Biochemist: The target is an HTH CENPB-type domain-containing protein from Glomeromycetes: MSTNIISESKRIIPEIKTLLECMFHTGIANPRQKMSAQEMREELLLRESRGEINIDDIPKESTIANWITTFSRKWKQSMALRNIEEAEKE

The starting nanobody, numbered sequentially like the target, is: QVQLVESGGGLVQPGGSLRLSCAASRSLSDFIMVGWYRQAPGKERESVASHFIDGFIKYADSVKGRFTISRDNAKNTVYLQMNSLKPEDTAVYYCTTADRKTRELSWGQGTQVTVSS

The two are predicted to dock like this:
Amino acid sequence: MSTNIISESKRIIPEIKTLLECMFHTGIANPRQKMSAQEMREELLLRESRGEINIDDIPKESTIANWITTFSRKWKQSMALRNIEEAEKE
Amino acid sequence: QVQLVESGGGLVQPGGSLRLSCAASRSLSDFIMVGWYRQAPGKERESVASHFIDGFIKYADSVKGRFTISRDNAKNTVYLQMNSLKPEDTAVYYCTTADRKTRELSWGQGTQVTVSS
């Protein structure tokens, strides 16, 4: 059993979180554009190279991967509630 | 390029309500996200409410249950209904969009909300 604690997931500042959310929802709107944690981090690094964000605010790839797992779960729960509401149209 | 025009801000007593409006110069379907940010004096700009194109809505913890974001696609307009206002809600409120293709953020000029007795 390998239950090591990964401790970095809580340090995403609000501006970066907004960008991650937009990148996540891009993949929902167009599955061919779905981004991995690595691709999301590469986008953040590109923005940093343009001076748009601070390198110290860019999360590690593992932090982004954990965030995707958590946010995807929240998104799926939200979609499930909408499906229940839609069932009464029948 | 998008123009975003906010309205509906003002001075209100604690416990009061305001409804902010943001008229966009393009279809709301052009954006992966539409939303509201605010900035109080001496503080960083923070997300208040976000409405994503897939229907997912996110609120800051400090406004949950009091604020409601909605949109009227036919009028290219985003709304923020603010109820049970507190002095801590005093800020300039900005309409914000993220472009569907580039994810670039666009900002309105802001509308002042002041909650004071």

Structural biologist: Every structure and binding effect here is a prediction, presumably a reasonable guess, but not a measurement.

Biochemist: The first trial is p.Ala98Val, in the nanobody's CDR3. What happens?

Structural biologist: Ala98 only grazes target Cys22. The replacement is computed to be strongly unfavorable. No reliable binding arrangement emerges, perhaps because a branched side chain lacks room here.

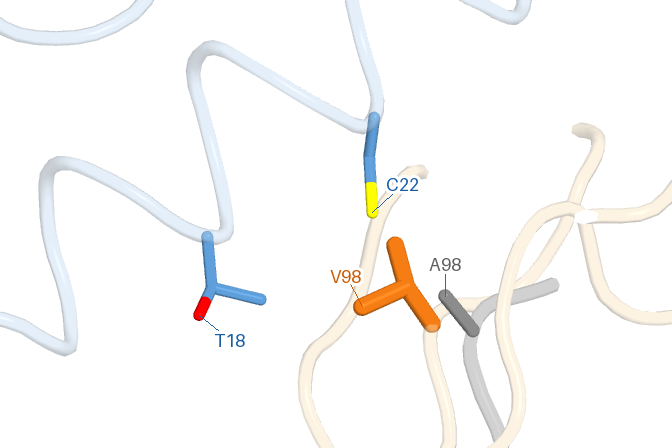
The p.Ala98Val site near target Thr18 and Cys22, with the old side chain gray, the new orange and target residues blue. In every panel, a dashed line is a polar contact in that particular model; the description keeps to bonds found in a majority of the models.

Biochemist: What about p.Ile32Trp in CDR1 with p.Arg103Asn in CDR3?

Structural biologist: Ile32 rests against target Cys22, His25 and Thr26. Arg103 contacts target Cys22 and Met23, hydrogen-bonds to Thr26 and pairs with Glu43, though near positive Arg47. We expect a much weaker binder, with no convincing placement. Tryptophan's bulk or the loss of arginine's contacts could be responsible.

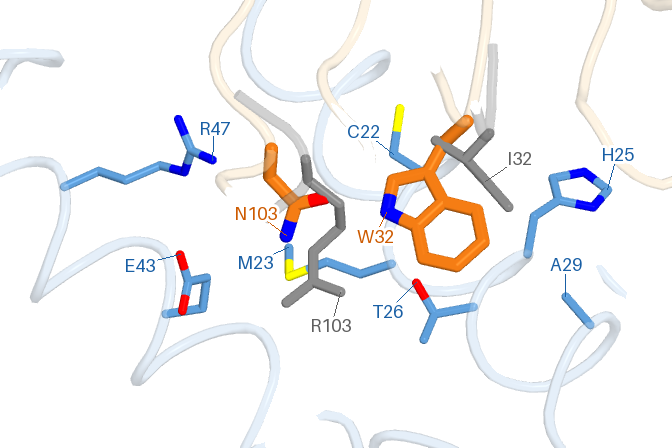
Replacements p.Ile32Trp and p.Arg103Asn, with target Cys22, His25 and Glu43.

Biochemist: And p.Glu104Tyr, in CDR3?

Structural biologist: Glu104 sits near another negative charge, target Glu52. The replacement is computed to be favorable and enters the parent sequence. Tyr104 packs against target Arg47 and Glu52 and hydrogen-bonds to Arg50 and Glu52, probably exchanging repulsion for useful contact.

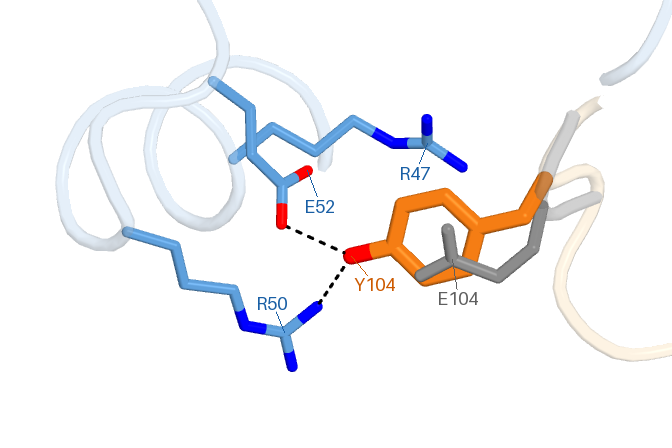
Replacement p.Glu104Tyr, with target Arg47, Arg50 and Glu52.

Biochemist: How does p.Ile32Val fare with CDR3's p.Arg100Leu?

Structural biologist: Ile32 contacts target Cys22, His25 and Thr26, while Arg100 brushes Thr26 and Ala29. The result is expected to be a much stronger binder and becomes the parent sequence. Val32 keeps the same partners and Leu100 settles against target Thr26, although hydrogen bonds from binder Tyr37 to Thr18 and binder Arg103 to Thr26 disappear. Better nonpolar fit is plausible, but neither replacement can be credited alone.

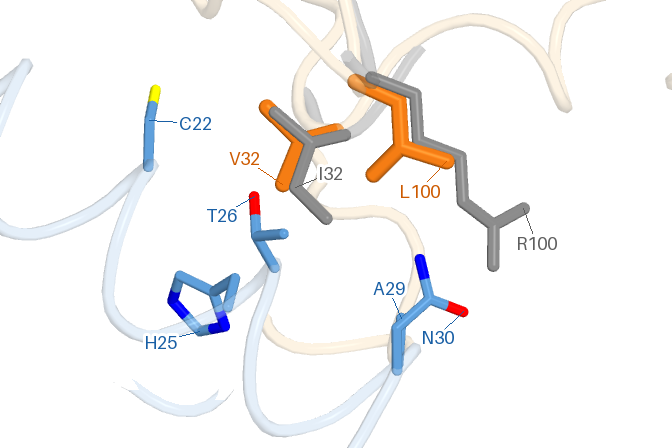
Replacements p.Ile32Val and p.Arg100Leu, with target Cys22, His25, Thr26 and Ala29.

Biochemist: What does p.Val32Tyr do?

Structural biologist: Val32 lies against target Cys22, His25 and Thr26. Tyrosine is computed to be highly unfavorable, leaving no dependable complex. Together with the tryptophan variant, this suggests too little space for an aromatic ring.

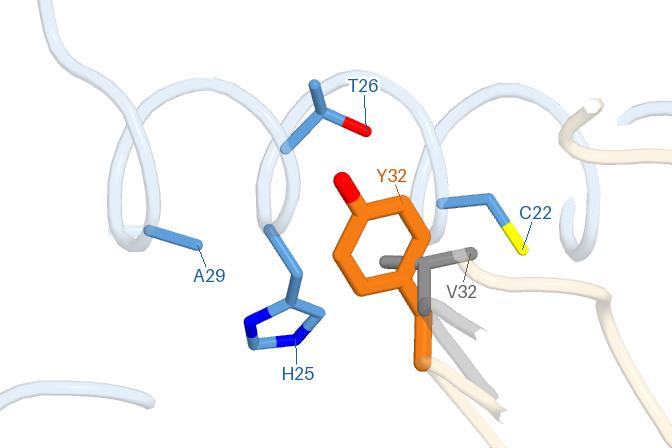
Replacement p.Val32Tyr, with target Cys22, His25 and Thr26.

Biochemist: And p.Ile53Arg and p.Asp54Val in CDR2, plus p.Tyr104Leu?

Structural biologist: Ile53 skims target His25 and Ala29. Asp54 hydrogen-bonds to target His25 and Trp75 and touches Ile28, while Tyr104 engages Arg47, Arg50 and Glu52. A far weaker binder is expected. Its placement is uncertain, but valine and leucine side chains cannot supply those hydrogen bonds, which may contribute.

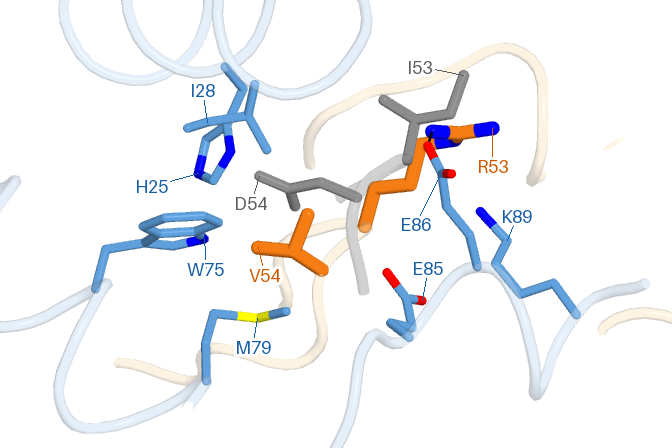
Replacements p.Ile53Arg and p.Asp54Val, with target His25, Ile28 and Trp75.

Biochemist: What comes of CDR2's p.Phe56Thr with p.Leu100Val?

Structural biologist: Phe56 nestles among target His25, Phe71, Trp75 and Ser78, and Leu100 meets Thr26. The pair is computed to be very unfavorable. Thr56 retains only His25 and Trp75, and Val100 makes no steady contact, so the smaller side chains probably cover too little surface.

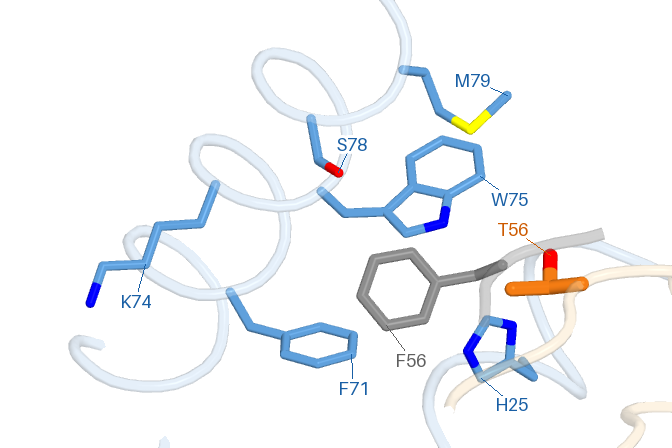
Replacement p.Phe56Thr, with target His25, Phe71, Trp75 and Ser78.

Biochemist: How about p.Gly55Arg in CDR2, with p.Phe56Tyr and p.Arg103Phe?

Structural biologist: Gly55 hardly reaches target Met79 and Arg82, Phe56 occupies the aromatic patch, and Arg103 contacts target Cys22 and Met23. This combination is expected to be a stronger binder and becomes the parent sequence.

Arg55 lies along target Met79 and Arg82, hydrogen-bonds to Asn83 and forms a salt bridge with Glu86. There is also a backbone hydrogen bond with Arg82, despite their like charges. Tyr56 adds target Met79 and Phe103 adds Leu19, while binder Tyr104 loses Arg47 and Arg50. The wider CDR2 contact may explain the gain, though the replacements come together.

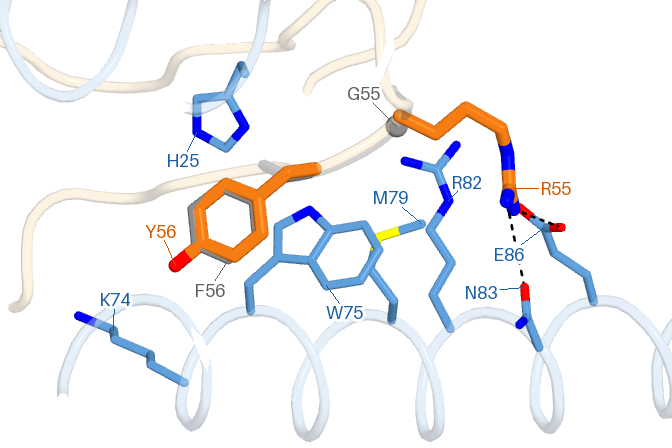
Replacements p.Gly55Arg and p.Phe56Tyr, with target Trp75, Met79, Arg82, Asn83 and Glu86.

Biochemist: What happens with p.Asp54Tyr?

Structural biologist: Asp54 hydrogen-bonds to target His25 and Trp75, beside Ile28. Tyrosine is computed to be strongly unfavorable, with no trustworthy binding geometry. A compact carboxylate likely suits those ring nitrogens better than a bulky phenol does.

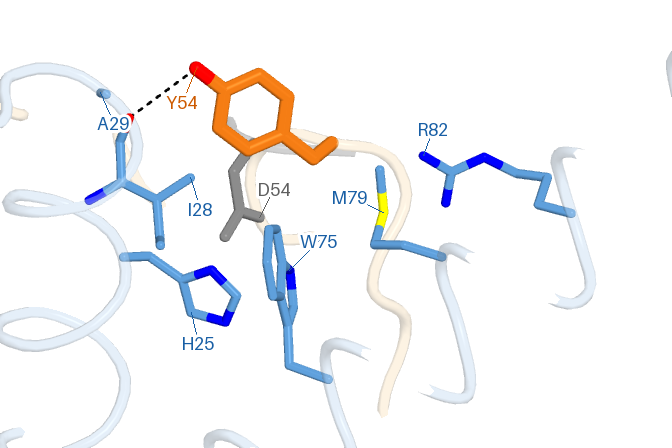
Replacement p.Asp54Tyr, with target His25, Ile28 and Trp75.

Biochemist: And p.Ile53Leu with p.Arg55Lys?

Structural biologist: Ile53 lightly touches target His25 and Ala29, while Arg55 spans Met79, Arg82, Asn83 and Glu86. We expect a weaker binder. Leu53 packs against target Ala29, but Lys55 keeps only the backbone bond with Arg82. Positive charge alone may not substitute for arginine's reach and hydrogen bonding.

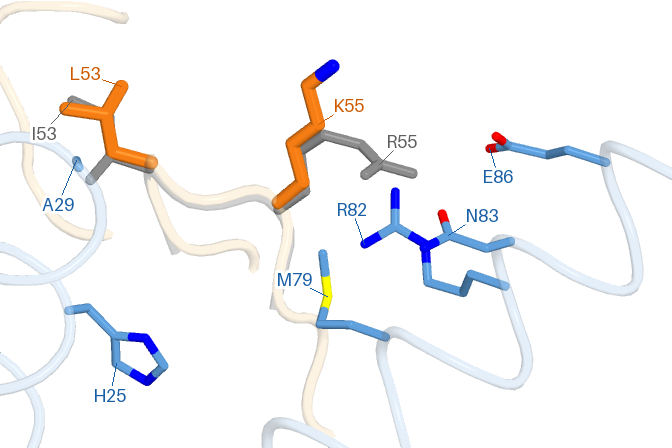
Replacements p.Ile53Leu and p.Arg55Lys, with target Ala29, Arg82 and Glu86.

Biochemist: What about CDR2's p.Phe52Arg with p.Arg55Tyr?

Structural biologist: Phe52 leans on target Glu21 and His25, and Arg55 follows the helix from Met79 to Glu86. This trial is computed to be very unfavorable. Arg52 gains a salt bridge to target Glu21 and a hydrogen bond to His25, but Tyr55 merely rests against Arg82, which binder Ile57 no longer contacts. The new bonds apparently cannot offset the losses.

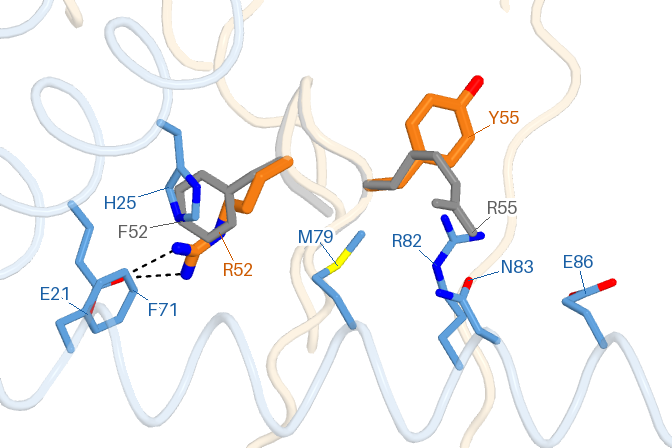
Replacements p.Phe52Arg and p.Arg55Tyr, with target Glu21, His25 and Arg82.

Biochemist: How do p.Ile53Leu, p.Arg55Tyr and p.Tyr56Leu fare together?

Structural biologist: Ile53 grazes target His25 and Ala29, Arg55 reaches from Met79 to Glu86, and Tyr56 covers the patch around Trp75. A much weaker binder is expected. No credible complex shows why, though removing both arginine's polar contacts and the ring at 56 is a plausible cause.

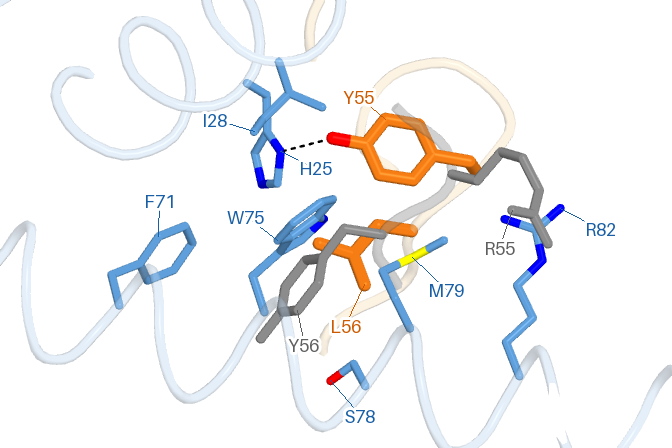
Replacements p.Arg55Tyr and p.Tyr56Leu, with target Phe71, Trp75, Met79 and Arg82.

Biochemist: And the reversions p.Val32Ile, p.Phe103Arg and p.Tyr104Glu?

Structural biologist: Val32 now touches target Cys22 and His25, Phe103 covers Leu19, Cys22 and Met23, and Tyr104 bonds to Glu52. The set is computed to be highly unfavorable. Ile32 keeps the same partners. Arg103 loses target Leu19 but bonds to Thr26 and Glu43, near positive Arg47, which Glu104 only brushes. Losing tyrosine's contact with Glu52 may matter, given its earlier benefit alone.

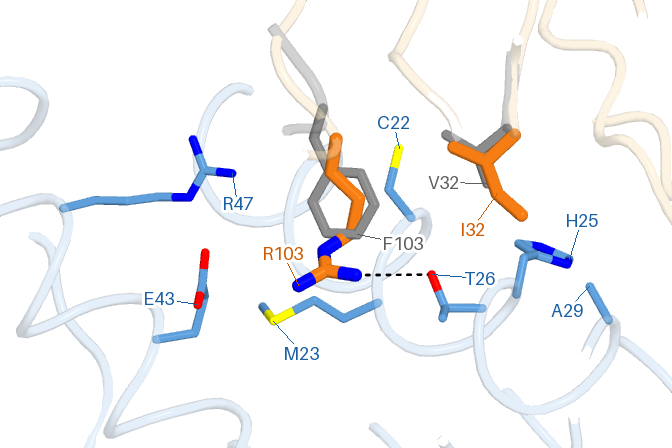
Replacements p.Val32Ile and p.Phe103Arg, with target Cys22, His25, Thr26 and Glu43.

Biochemist: What follows from p.Arg55Glu, p.Tyr56Met and p.Leu100Trp?

Structural biologist: Arg55 pairs with target Glu86, Tyr56 fills the aromatic patch, and Leu100 now just skims Thr26. This is expected to be a far weaker binder. Glu55 retains only the backbone bond with target Arg82, Met56 contacts only His25 and Trp75, and Trp100 scarcely meets Thr26 and Gln33. Reduced CDR2 contact is the likely cost.

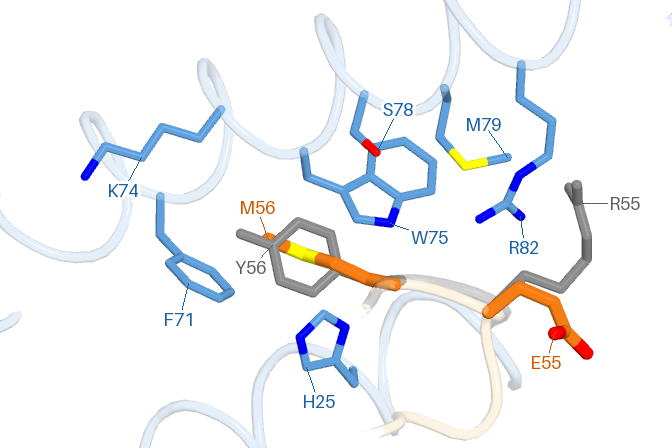
Replacements p.Arg55Glu and p.Tyr56Met, with target His25, Trp75 and Arg82.

Biochemist: What does p.Phe103Arg do alone?

Structural biologist: Phe103 sits against target Leu19, Cys22 and Met23. The replacement is computed to be about neutral, and the parent sequence stays. Arg103 keeps Cys22 and Met23, with some packing shifts elsewhere, so its aliphatic stem may stand in for the ring. This points to positions 55 and 56 for the earlier gain, and to 32 or 104 for the triple reversion's loss.

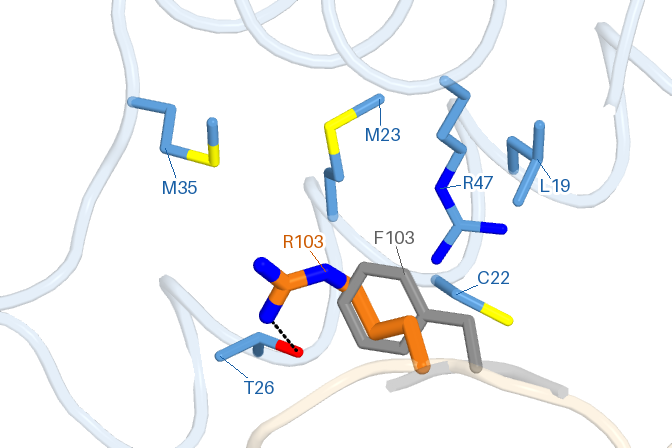
Replacement p.Phe103Arg, with target Leu19, Cys22 and Met23.

Biochemist: And p.Asp54Tyr with p.Tyr56Phe and p.Phe103Arg?

Structural biologist: Asp54 bonds to target His25 and Trp75, Tyr56 covers the aromatic patch and Met79, and Phe103 meets Leu19, Cys22 and Met23. We expect a much weaker binder. Tyr54 touches target Ile28 and Met79 without aspartate's hydrogen bonds, Phe56 loses Met79, and Arg103 trades Leu19 for bonds with Thr26, Glu43 and Arg47. Tyr54 is the main suspect, since it is also computed to be unfavorable alone.

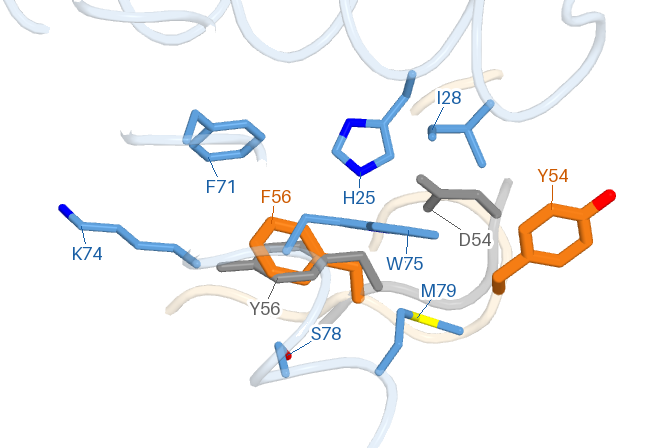
Replacements p.Asp54Tyr and p.Tyr56Phe, with target His25, Ile28, Trp75 and Met79.

Biochemist: Which design is best overall?

Structural biologist: The one carrying p.Ile32Val, p.Gly55Arg, p.Phe56Tyr, p.Arg100Leu, p.Arg103Phe and p.Glu104Tyr. Its interface is confidently modelled, and it is expected to be a much stronger binder than the start: QVQLVESGGGLVQPGGSLRLSCAASRSLSDFVMVGWYRQAPGKERESVASHFIDRYIKYADSVKGRFTISRDNAKNTVYLQMNSLKPEDTAVYYCTTADLKTFYLSWGQGTQVTVSS

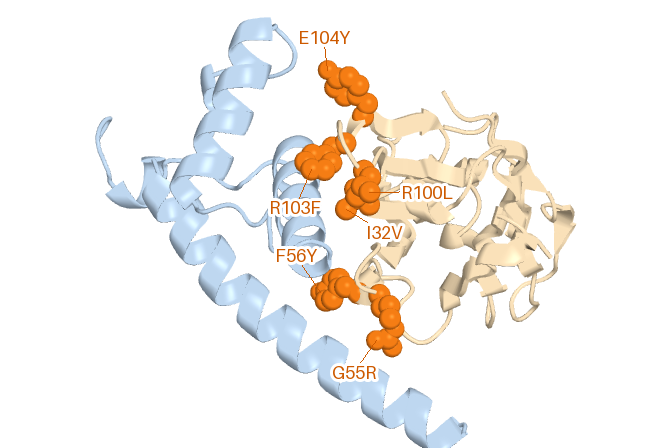
The final complex, with the target pale blue, the binder pale orange and side chains differing from the start as orange spheres.

Biochemist: So what does this target want from a binder?

Structural biologist: The predictions favor a CDR2 with Asp54 hydrogen-bonding to target His25 and Trp75, Arg55 reaching target Asn83 and Glu86, and an aromatic residue at 56 against target Phe71 and Trp75. Binder Phe52 and Lys58 meet target Glu21, supplying packing and a salt bridge.

Elsewhere they favor compact Val32 against target Cys22 and His25, accompanied by Leu100, and tyrosine at 104 beside target Glu52. Binder position 103 accepts phenylalanine or arginine against target Cys22 and Met23.

They argue against aromatic bulk at binder positions 32 and 54, valine at 98 and glutamate at 104. Replacing Arg55 or removing the ring at 56 also looks costly, although that evidence comes only from combined replacements.